Scientist: The target is a bacterial VOC domain-containing protein: MNGETNPVVHFEIIGADAPALREFYGALFGWRFDTASPVAPEISDAGQYGFIDPPTAPVASSDDDGGEAGDDTDTPRPTGIPGGVGGGPGRAPHALFYVGVPDVEAALREAERLGGTRVLGPAANPNGMLVVGQFTDPEGTLVGVAGPA

The starting design is a 93-residue minibinder: GKLTALVEILATYEDGDEVRYILQVDFYRGNRWLKRIYVVAKPKLDENGEIEIEQKVMFFGNKFTLEMAELMLKEVEKVARKAYEEHLERLKQ

Structure prediction before any mutation:
């Protein structure tokens, strides 16, 4: 009776010319960026990281009279996951996703036990409520983990 | 519009006799999505057998308001408490 599998909670694109990348993806996919929010300095230069809300579709429920007990199908839901595009000079281009975990240090140790290699973290986000880590799997693919501080 | 929250359990961890939940919380004003956060909830029984729910939040970016925090505490506790009560009932079998 185990619970759900760990969710992917964030995607991330990093490159040397972050403004040009944000312009590229903005034109290509219509992404809008919040560059005022903080990011861990290990991830991106300050001011270079643009956060992206997930796309959402309006939910048109024309007949919402009466009781609303127990039916979640009328609630609008995001159609994707949030992400970010950032970086800074000297940073090698790459992309990854972050998996949500209850304890980033524990997750990184388990990744090592299973044959992966720790690359980064735990690294604290300046917002005080997020810690991130990164590891390579046994094939060398970079994967992130995110969790509470 | 009024701030509301949709809370879903995404994962359950069992570690010995302790349980932790990862919950997704989406905030809305009316039908407009505003923000997603995640919460790690750790329920336990106190000395009197009452359920306590410890919550630790995580989110990317900024803009986590007091109004969101108050709603999170209420709605996450409700969902996590129900899940933990069902867990305890299964242990009696």
């Amino acid at each position: 009776m185990n619970g759900e599998t760990n969710p992917v909670v964030h995607f991330e694109i990093i490159g040397a010319d972050a403004p040009a990348l944000r312009e590229f993806y903005g034109a290509l996919f219509g992404w809008r960026f919040d560059t005022a929010s903080p990011v861990a300095p290990e991830i991106s230069d300050a001011g270079q990281y643009g956060f992206i809300d997930p796309p959402t579709a309006p939910v048109a429920s024309s007949d919402d009279d009466g009781g609303e007990a127990g039916d979640d199908t009328d609630t609008p839901r995001p159609t994707g996951i949030p992400g970010g595009v950032g970086g800074g000079p000297g940073r090698a281009p790459h992309a990854l996703f972050y998996v949500g975990v209850p304890d980033v240090e524990a997750a990184l140790r388990e990744a090592e036990r299973l044959g992966g290699t720790r690359v980064l973290g735990p690294a604290a986000n300046p917002n005080g409520m997020l810690v991130v880590g990164q590891f390579t799997d046994p094939e060398g693919t970079l994967v992130g983990v995110a969790g509470p501080a | 519009g009024k701030l509301t929250a949709l809370v879903e359990i995404l994962a359950t961890y069992e570690d010995g006799d302790e349980v932790r939940y990862i919950l997704q919380v989406d905030f809305y004003r009316g039908n407009r999505w505003l923000k997603r956060i995640y919460v790690v909830a750790k329920p336990k029984l106190d000395e009197n057998g009452e359920i306590e729910i410890e919550q630790k939040v995580m989110f990317f970016g900024n803009k986590f308001t007091l109004e969101m925090a108050e709603l999170m505490l209420k709605e996450v506790e409700k969902v996590a408490r129900k899940a933990y009560e069902e867990h305890l009932e299964r242990l009696k079998q």

Where do they meet?

Colleague: The binder's strands and the loop after its fourth strand cover target strand residues V9, H10, F51 and A146. Around these lie target loops carrying P7, S37, R77, P102, N127, M129 and P148. All structures and effects here are computed predictions, and real binding may differ.

Scientist: What about L6Q+T12Y+M58S? Binder L6 rests on target R77, T12 grazes the target's N-terminus, and M58, in the fourth strand, lies against target L130, A146, G147 and P148.

Colleague: That candidate is a poorer predicted binder. Y12 reaches target G3, but Q6 hardly meets the target and S58 loses L130 and A146. Lost hydrophobic packing is a plausible cause, though no edit is isolated.

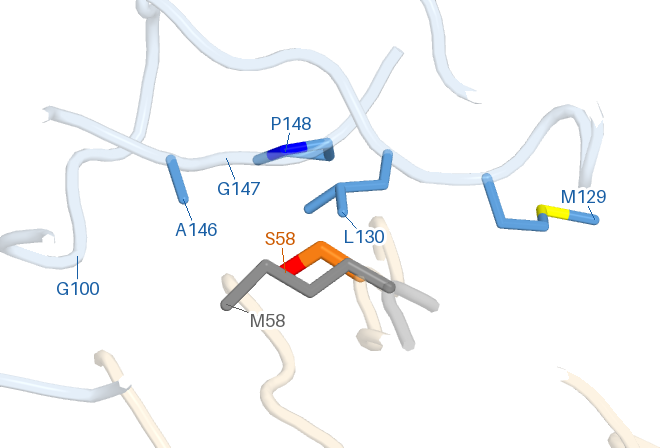
M58S beside target L130, A146, G147 and P148, with the old side chain gray, the new one orange and target residues blue. Each close-up shows one of several predicted models, with close polar atoms joined by dashes; only those that persist from model to model count as bonds in the text.

Scientist: And Y28V+W33V+F60Q? On the binder's strands, Y28 touches target T75 and P76, and W33 covers target D53, P54, T56 and P78. Loop residue F60 sits among target V9, H10, F51, L130 and A146.

Colleague: Together they are predicted to be very harmful, and no reliable placement emerges. Removing three aromatic rings probably strips away too much packing.

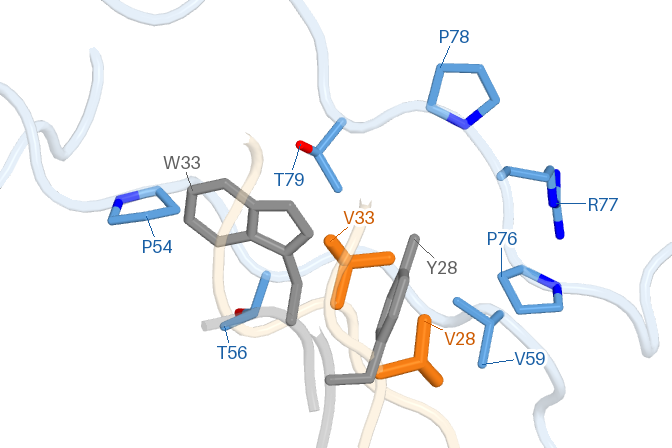
W33V and Y28V near target P54, T56, P76 and P78.

Scientist: What does M58E do alone, where methionine meets the target's L130 and A146 patch?

Colleague: It gives a far poorer predicted binder, with no dependable docking. This nonpolar patch likely offers a carboxylate nothing to replace the water it would shed.

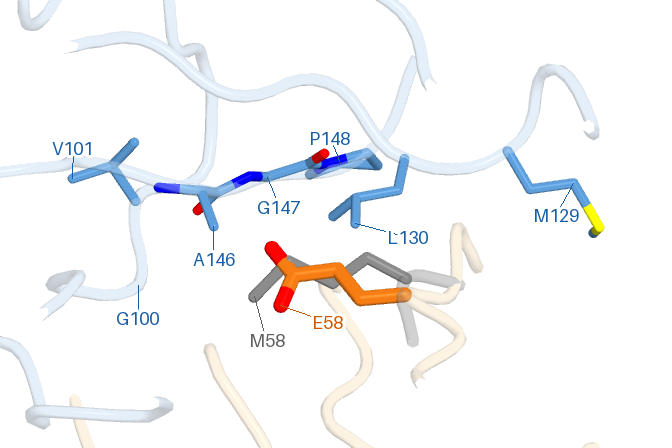
M58E facing target L130, A146, G147 and P148.

Scientist: Take M58I+F60N+N62Y. Besides those two hydrophobic anchors, it changes loop residue N62, which has a backbone hydrogen bond to target S37 and touches P38.

Colleague: Predicted binding is much poorer, and the binder's position becomes uncertain. I suspect the small, polar asparagine replaces the phenyl ring badly, but the other edits may contribute.

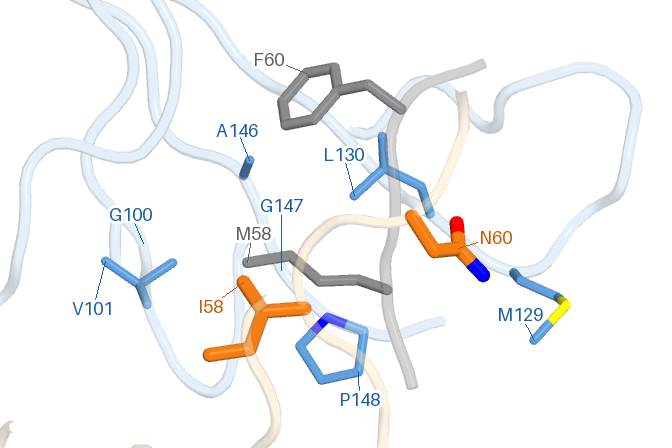
M58I and F60N near target M129, L130, A146 and P148.

Scientist: How about F59V? This loop phenylalanine leans on target N127 and M129, with a backbone hydrogen bond to N127.

Colleague: It is a far better predicted binder and becomes the working design. V59 keeps that bond and the M129 packing, and adds a backbone-to-backbone hydrogen bond with M129. Binder F64 now meets M129 too. The smaller, beta-branched side chain may let the two backbones pair.

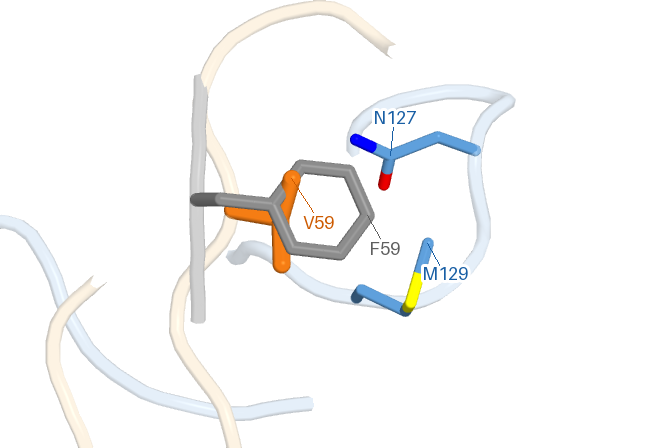
F59V beside target N127 and M129.

Scientist: Then L6E+Y13M+V57P? In the first strand, L6 touches target R77, while Y13 hydrogen-bonds to target N6 and lies on P102. In the fourth, V57 contacts target M129.

Colleague: The set is predicted to be helpful and joins F59V in the working design. E6 forms a salt bridge with R77, M13 keeps P102 but releases N6, and P57 stays on M129. Binder Y28 loses its hydrogen bond to target P76. Charge pairing or proline's stiffening of the backbone could explain the gain, but I can't separate them.

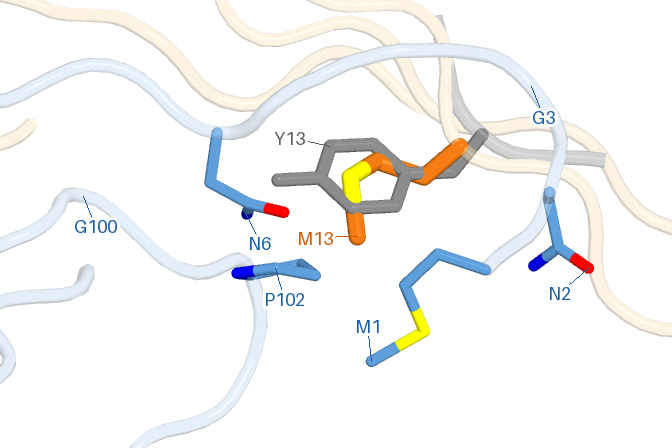
Y13M near target N6 and P102.

Scientist: What of L66E, in the binder's helix, with no lasting target contact?

Colleague: It is predicted to be harmless but brings no gain, so it isn't kept. Glutamate makes no steady contact either, which probably explains that.

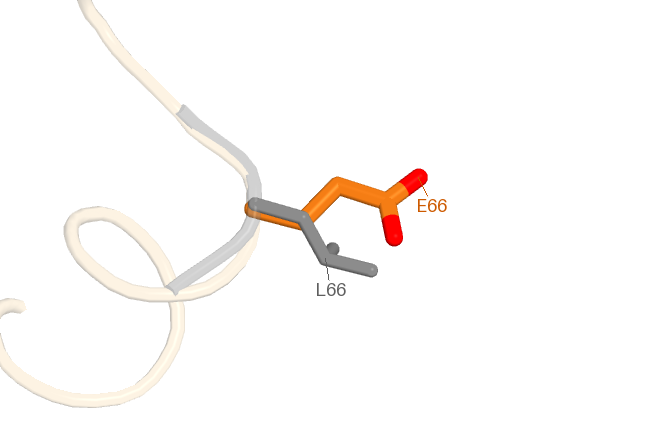
L66E, with no target residue near enough to draw.

Scientist: And K56Y, where the fourth strand rests on target P148?

Colleague: Predicted binding is essentially unchanged, and lysine stays. Tyrosine also lies on P148, so a ring and lysine's hydrocarbon stem seem to serve equally.

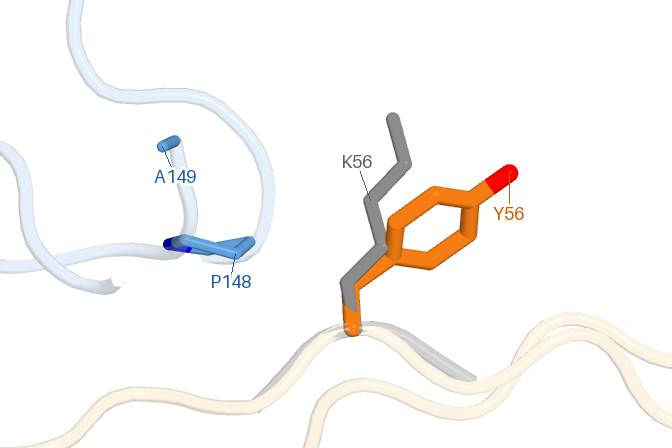
K56Y beside target P148 and A149.

Scientist: Binder M13 touches target P102. What happens with M13L?

Colleague: This candidate is a comparable predicted binder and isn't adopted. Leucine adds contacts with target E4 and N6, while target R77 trades its salt bridge from binder E6 to D26. Gains and losses around the interface may cancel.

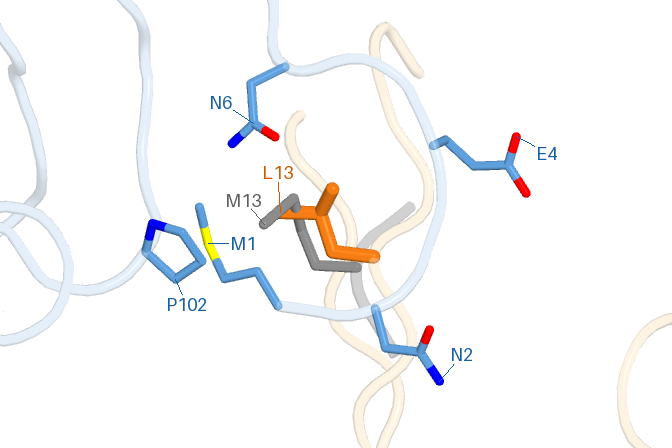
M13L among target E4, N6 and P102.

Scientist: What about R36M? This third-strand arginine lies on target P78 and hydrogen-bonds to the backbone of G80.

Colleague: The edit is predicted to be neutral, so arginine remains. Methionine meets target P82 instead, and target R77 pairs with binder E8 rather than E6. The G80 bond appears dispensable, perhaps because this target loop can rearrange.

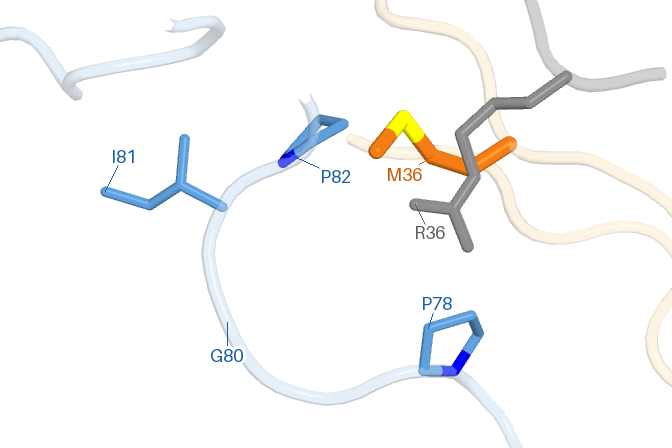
R36M near target P78, G80 and P82.

Scientist: Consider M13Y+V59Q+N62T. M13 sits on target P102, V59 bonds to target N127 and M129, and N62 meets target S37 and P38.

Colleague: It is a poorer predicted binder than the working design. Y13 regains its bond to target N6 and Q59 keeps the backbone bonds, but T62 loses its packing and binder Y38 loses a hydrogen bond to target V9. Those contacts don't single out a cause.

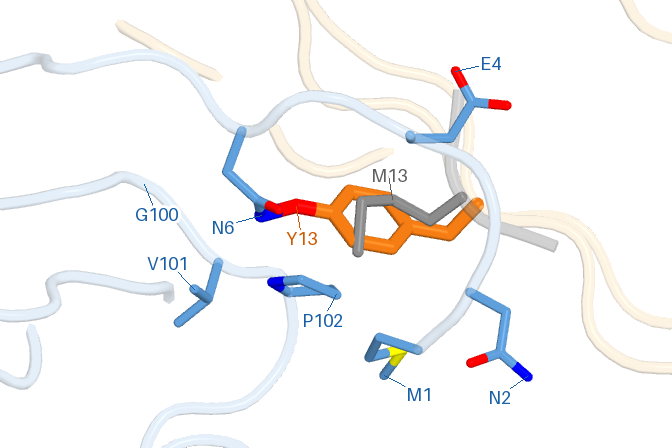
M13Y near target M1, N6 and P102.

Scientist: And Y38I+V59M+G61I? Third-strand Y38 bonds to the backbone of target V9, V59 pairs with target M129, and both V59 and G61 make backbone bonds to target N127.

Colleague: These are predicted to be severely harmful. The binder shifts and all those bonds disappear, leaving I38 and M59 against V9 and I61 just brushing target F51. A bulky replacement for glycine may distort the loop, though losing tyrosine's hydroxyl or the valine could also matter.

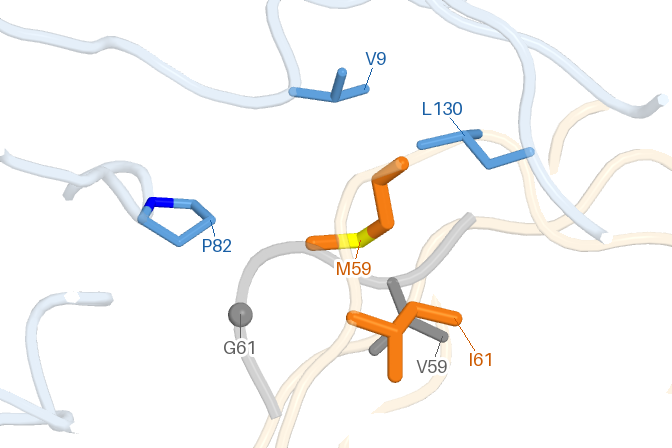
V59M and G61I near target V9, P82 and L130, with the old binder overlaid on the new pose.

Scientist: What does N62T do by itself, at the contact with target S37 and P38?

Colleague: Alone it is predicted to be harmless, though it isn't carried forward. Threonine only skims target D34 and S37, so asparagine's contacts seem optional. The M13Y+V59Q+N62T result therefore probably reflects the other edits or the combination.

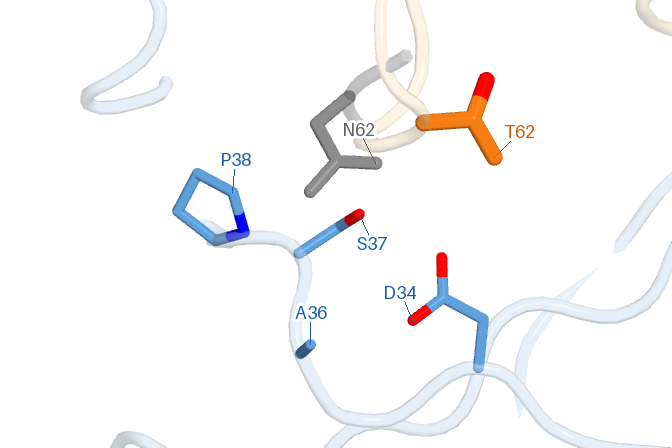
N62T beside target D34, S37 and P38.

Scientist: How does I22Q+K56I+F60H fare? Second-strand I22 touches target P7 and V101, K56 touches target P148, and F60 fills the patch around target V9 and F51.

Colleague: It is a much poorer predicted binder, with no trustworthy arrangement of the complex. Putting polar groups at two largely hydrophobic contacts is the likely problem.

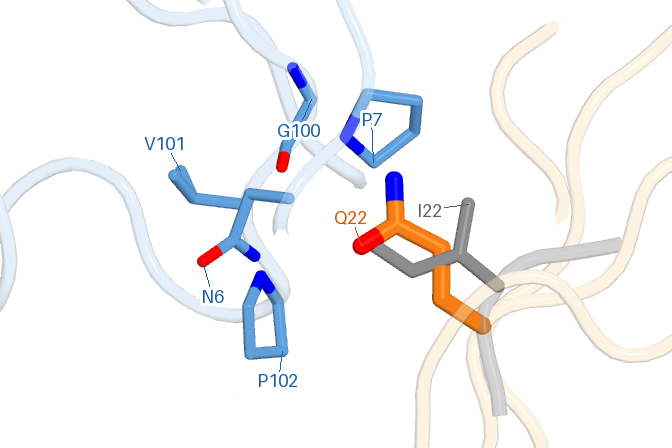
I22Q near target P7, V101 and P102.

Scientist: And N31R, in a binder loop that only grazes target T75 and P76?

Colleague: Predicted binding holds level, and the working design stands. Arginine reaches the target's own V59 and bonds to the backbone of target D74. Such peripheral contacts may be too exposed to add much.

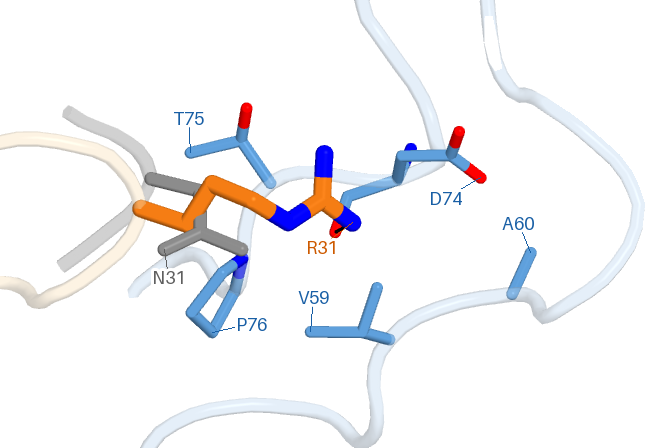
N31R near target V59, D74, T75 and P76.

Scientist: What about L10H+E14Y+F60H? In the first strand, L10 lies on target P7 and E14 has no regular partner. F60 contacts target V9, H10, F51, L130 and A146.

Colleague: The combination is predicted to be very harmful. Binder H10 still meets P7 and Y14 reaches target E4, but H60 retains only F51. A smaller, more polar ring probably fills that patch poorly, and new salt bridges to target R77 don't compensate.

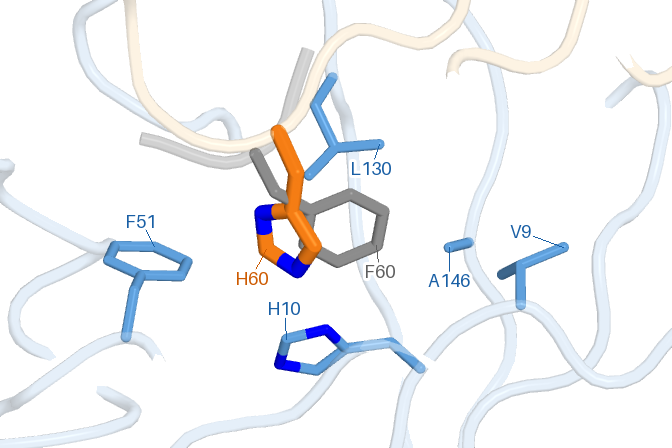
F60H among target V9, H10, F51, L130 and A146.

Scientist: And Y28V+K56V+G61F? Y28 rests on target T75 and R77, K56 on target P148, and G61 bonds to target N127.

Colleague: That makes a far poorer predicted binder. V28 loses R77, yet the T75 and P148 contacts and the N127 bond persist, so contacts explain little. Loop strain from replacing glycine, or the missing tyrosine ring, might be responsible.

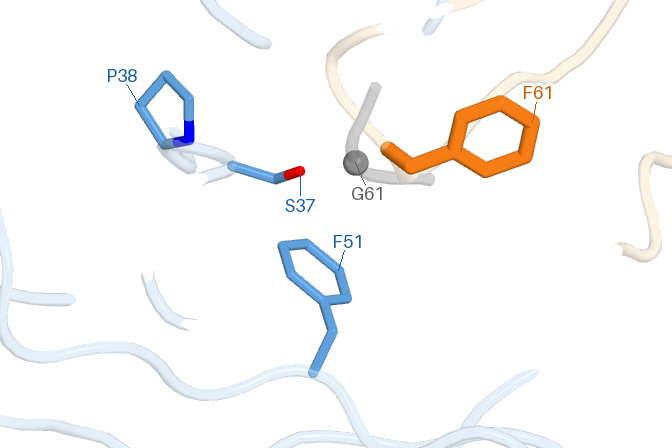
G61F near target S37, P38 and F51.

Scientist: Which design comes out best overall?

Colleague: The one carrying L6E+Y13M+V57P+F59V, a far better predicted binder than the start, with a confidently modelled interface. Its sequence is: GKLTAEVEILATMEDGDEVRYILQVDFYRGNRWLKRIYVVAKPKLDENGEIEIEQKPMVFGNKFTLEMAELMLKEVEKVARKAYEEHLERLKQ

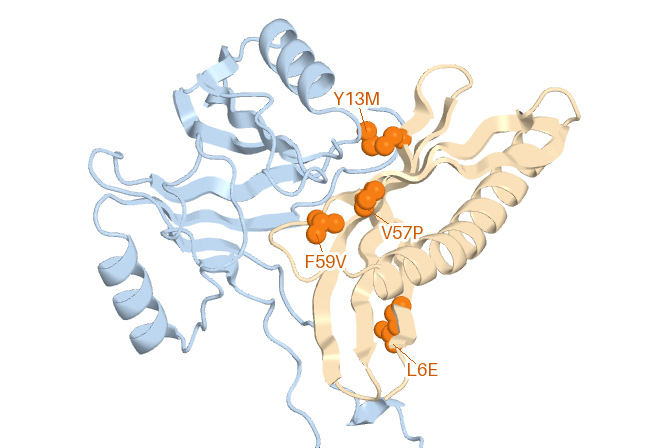
The final complex, with the target pale blue, the binder pale orange and side chains that differ from the start as orange spheres.

Scientist: So what does this target want from a binder?

Colleague: The predictions favor an interface built on binder positions 58 to 61. They favor methionine at 58 against target A146 to P148, and valine at 59, with its backbone paired to target M129. Single edits support both. They also favor phenylalanine at 60, on the patch around target V9 and F51, and glycine at 61 beside target N127, although those change only alongside other edits.

Similarly indirect evidence supports hydrophobic I22 and aromatic Y28, W33 and Y38 on the binder's sheet, and E6, M13 and P57 as a set. Binder positions 31, 36, 56, 62 and 66 each tolerate a substitution, and extra contacts at the rim bring no clear predicted gain. Avoid an acidic residue at 58, and be wary of polar side chains at 60, bulk at 61 and stripping the aromatic rings from the sheet.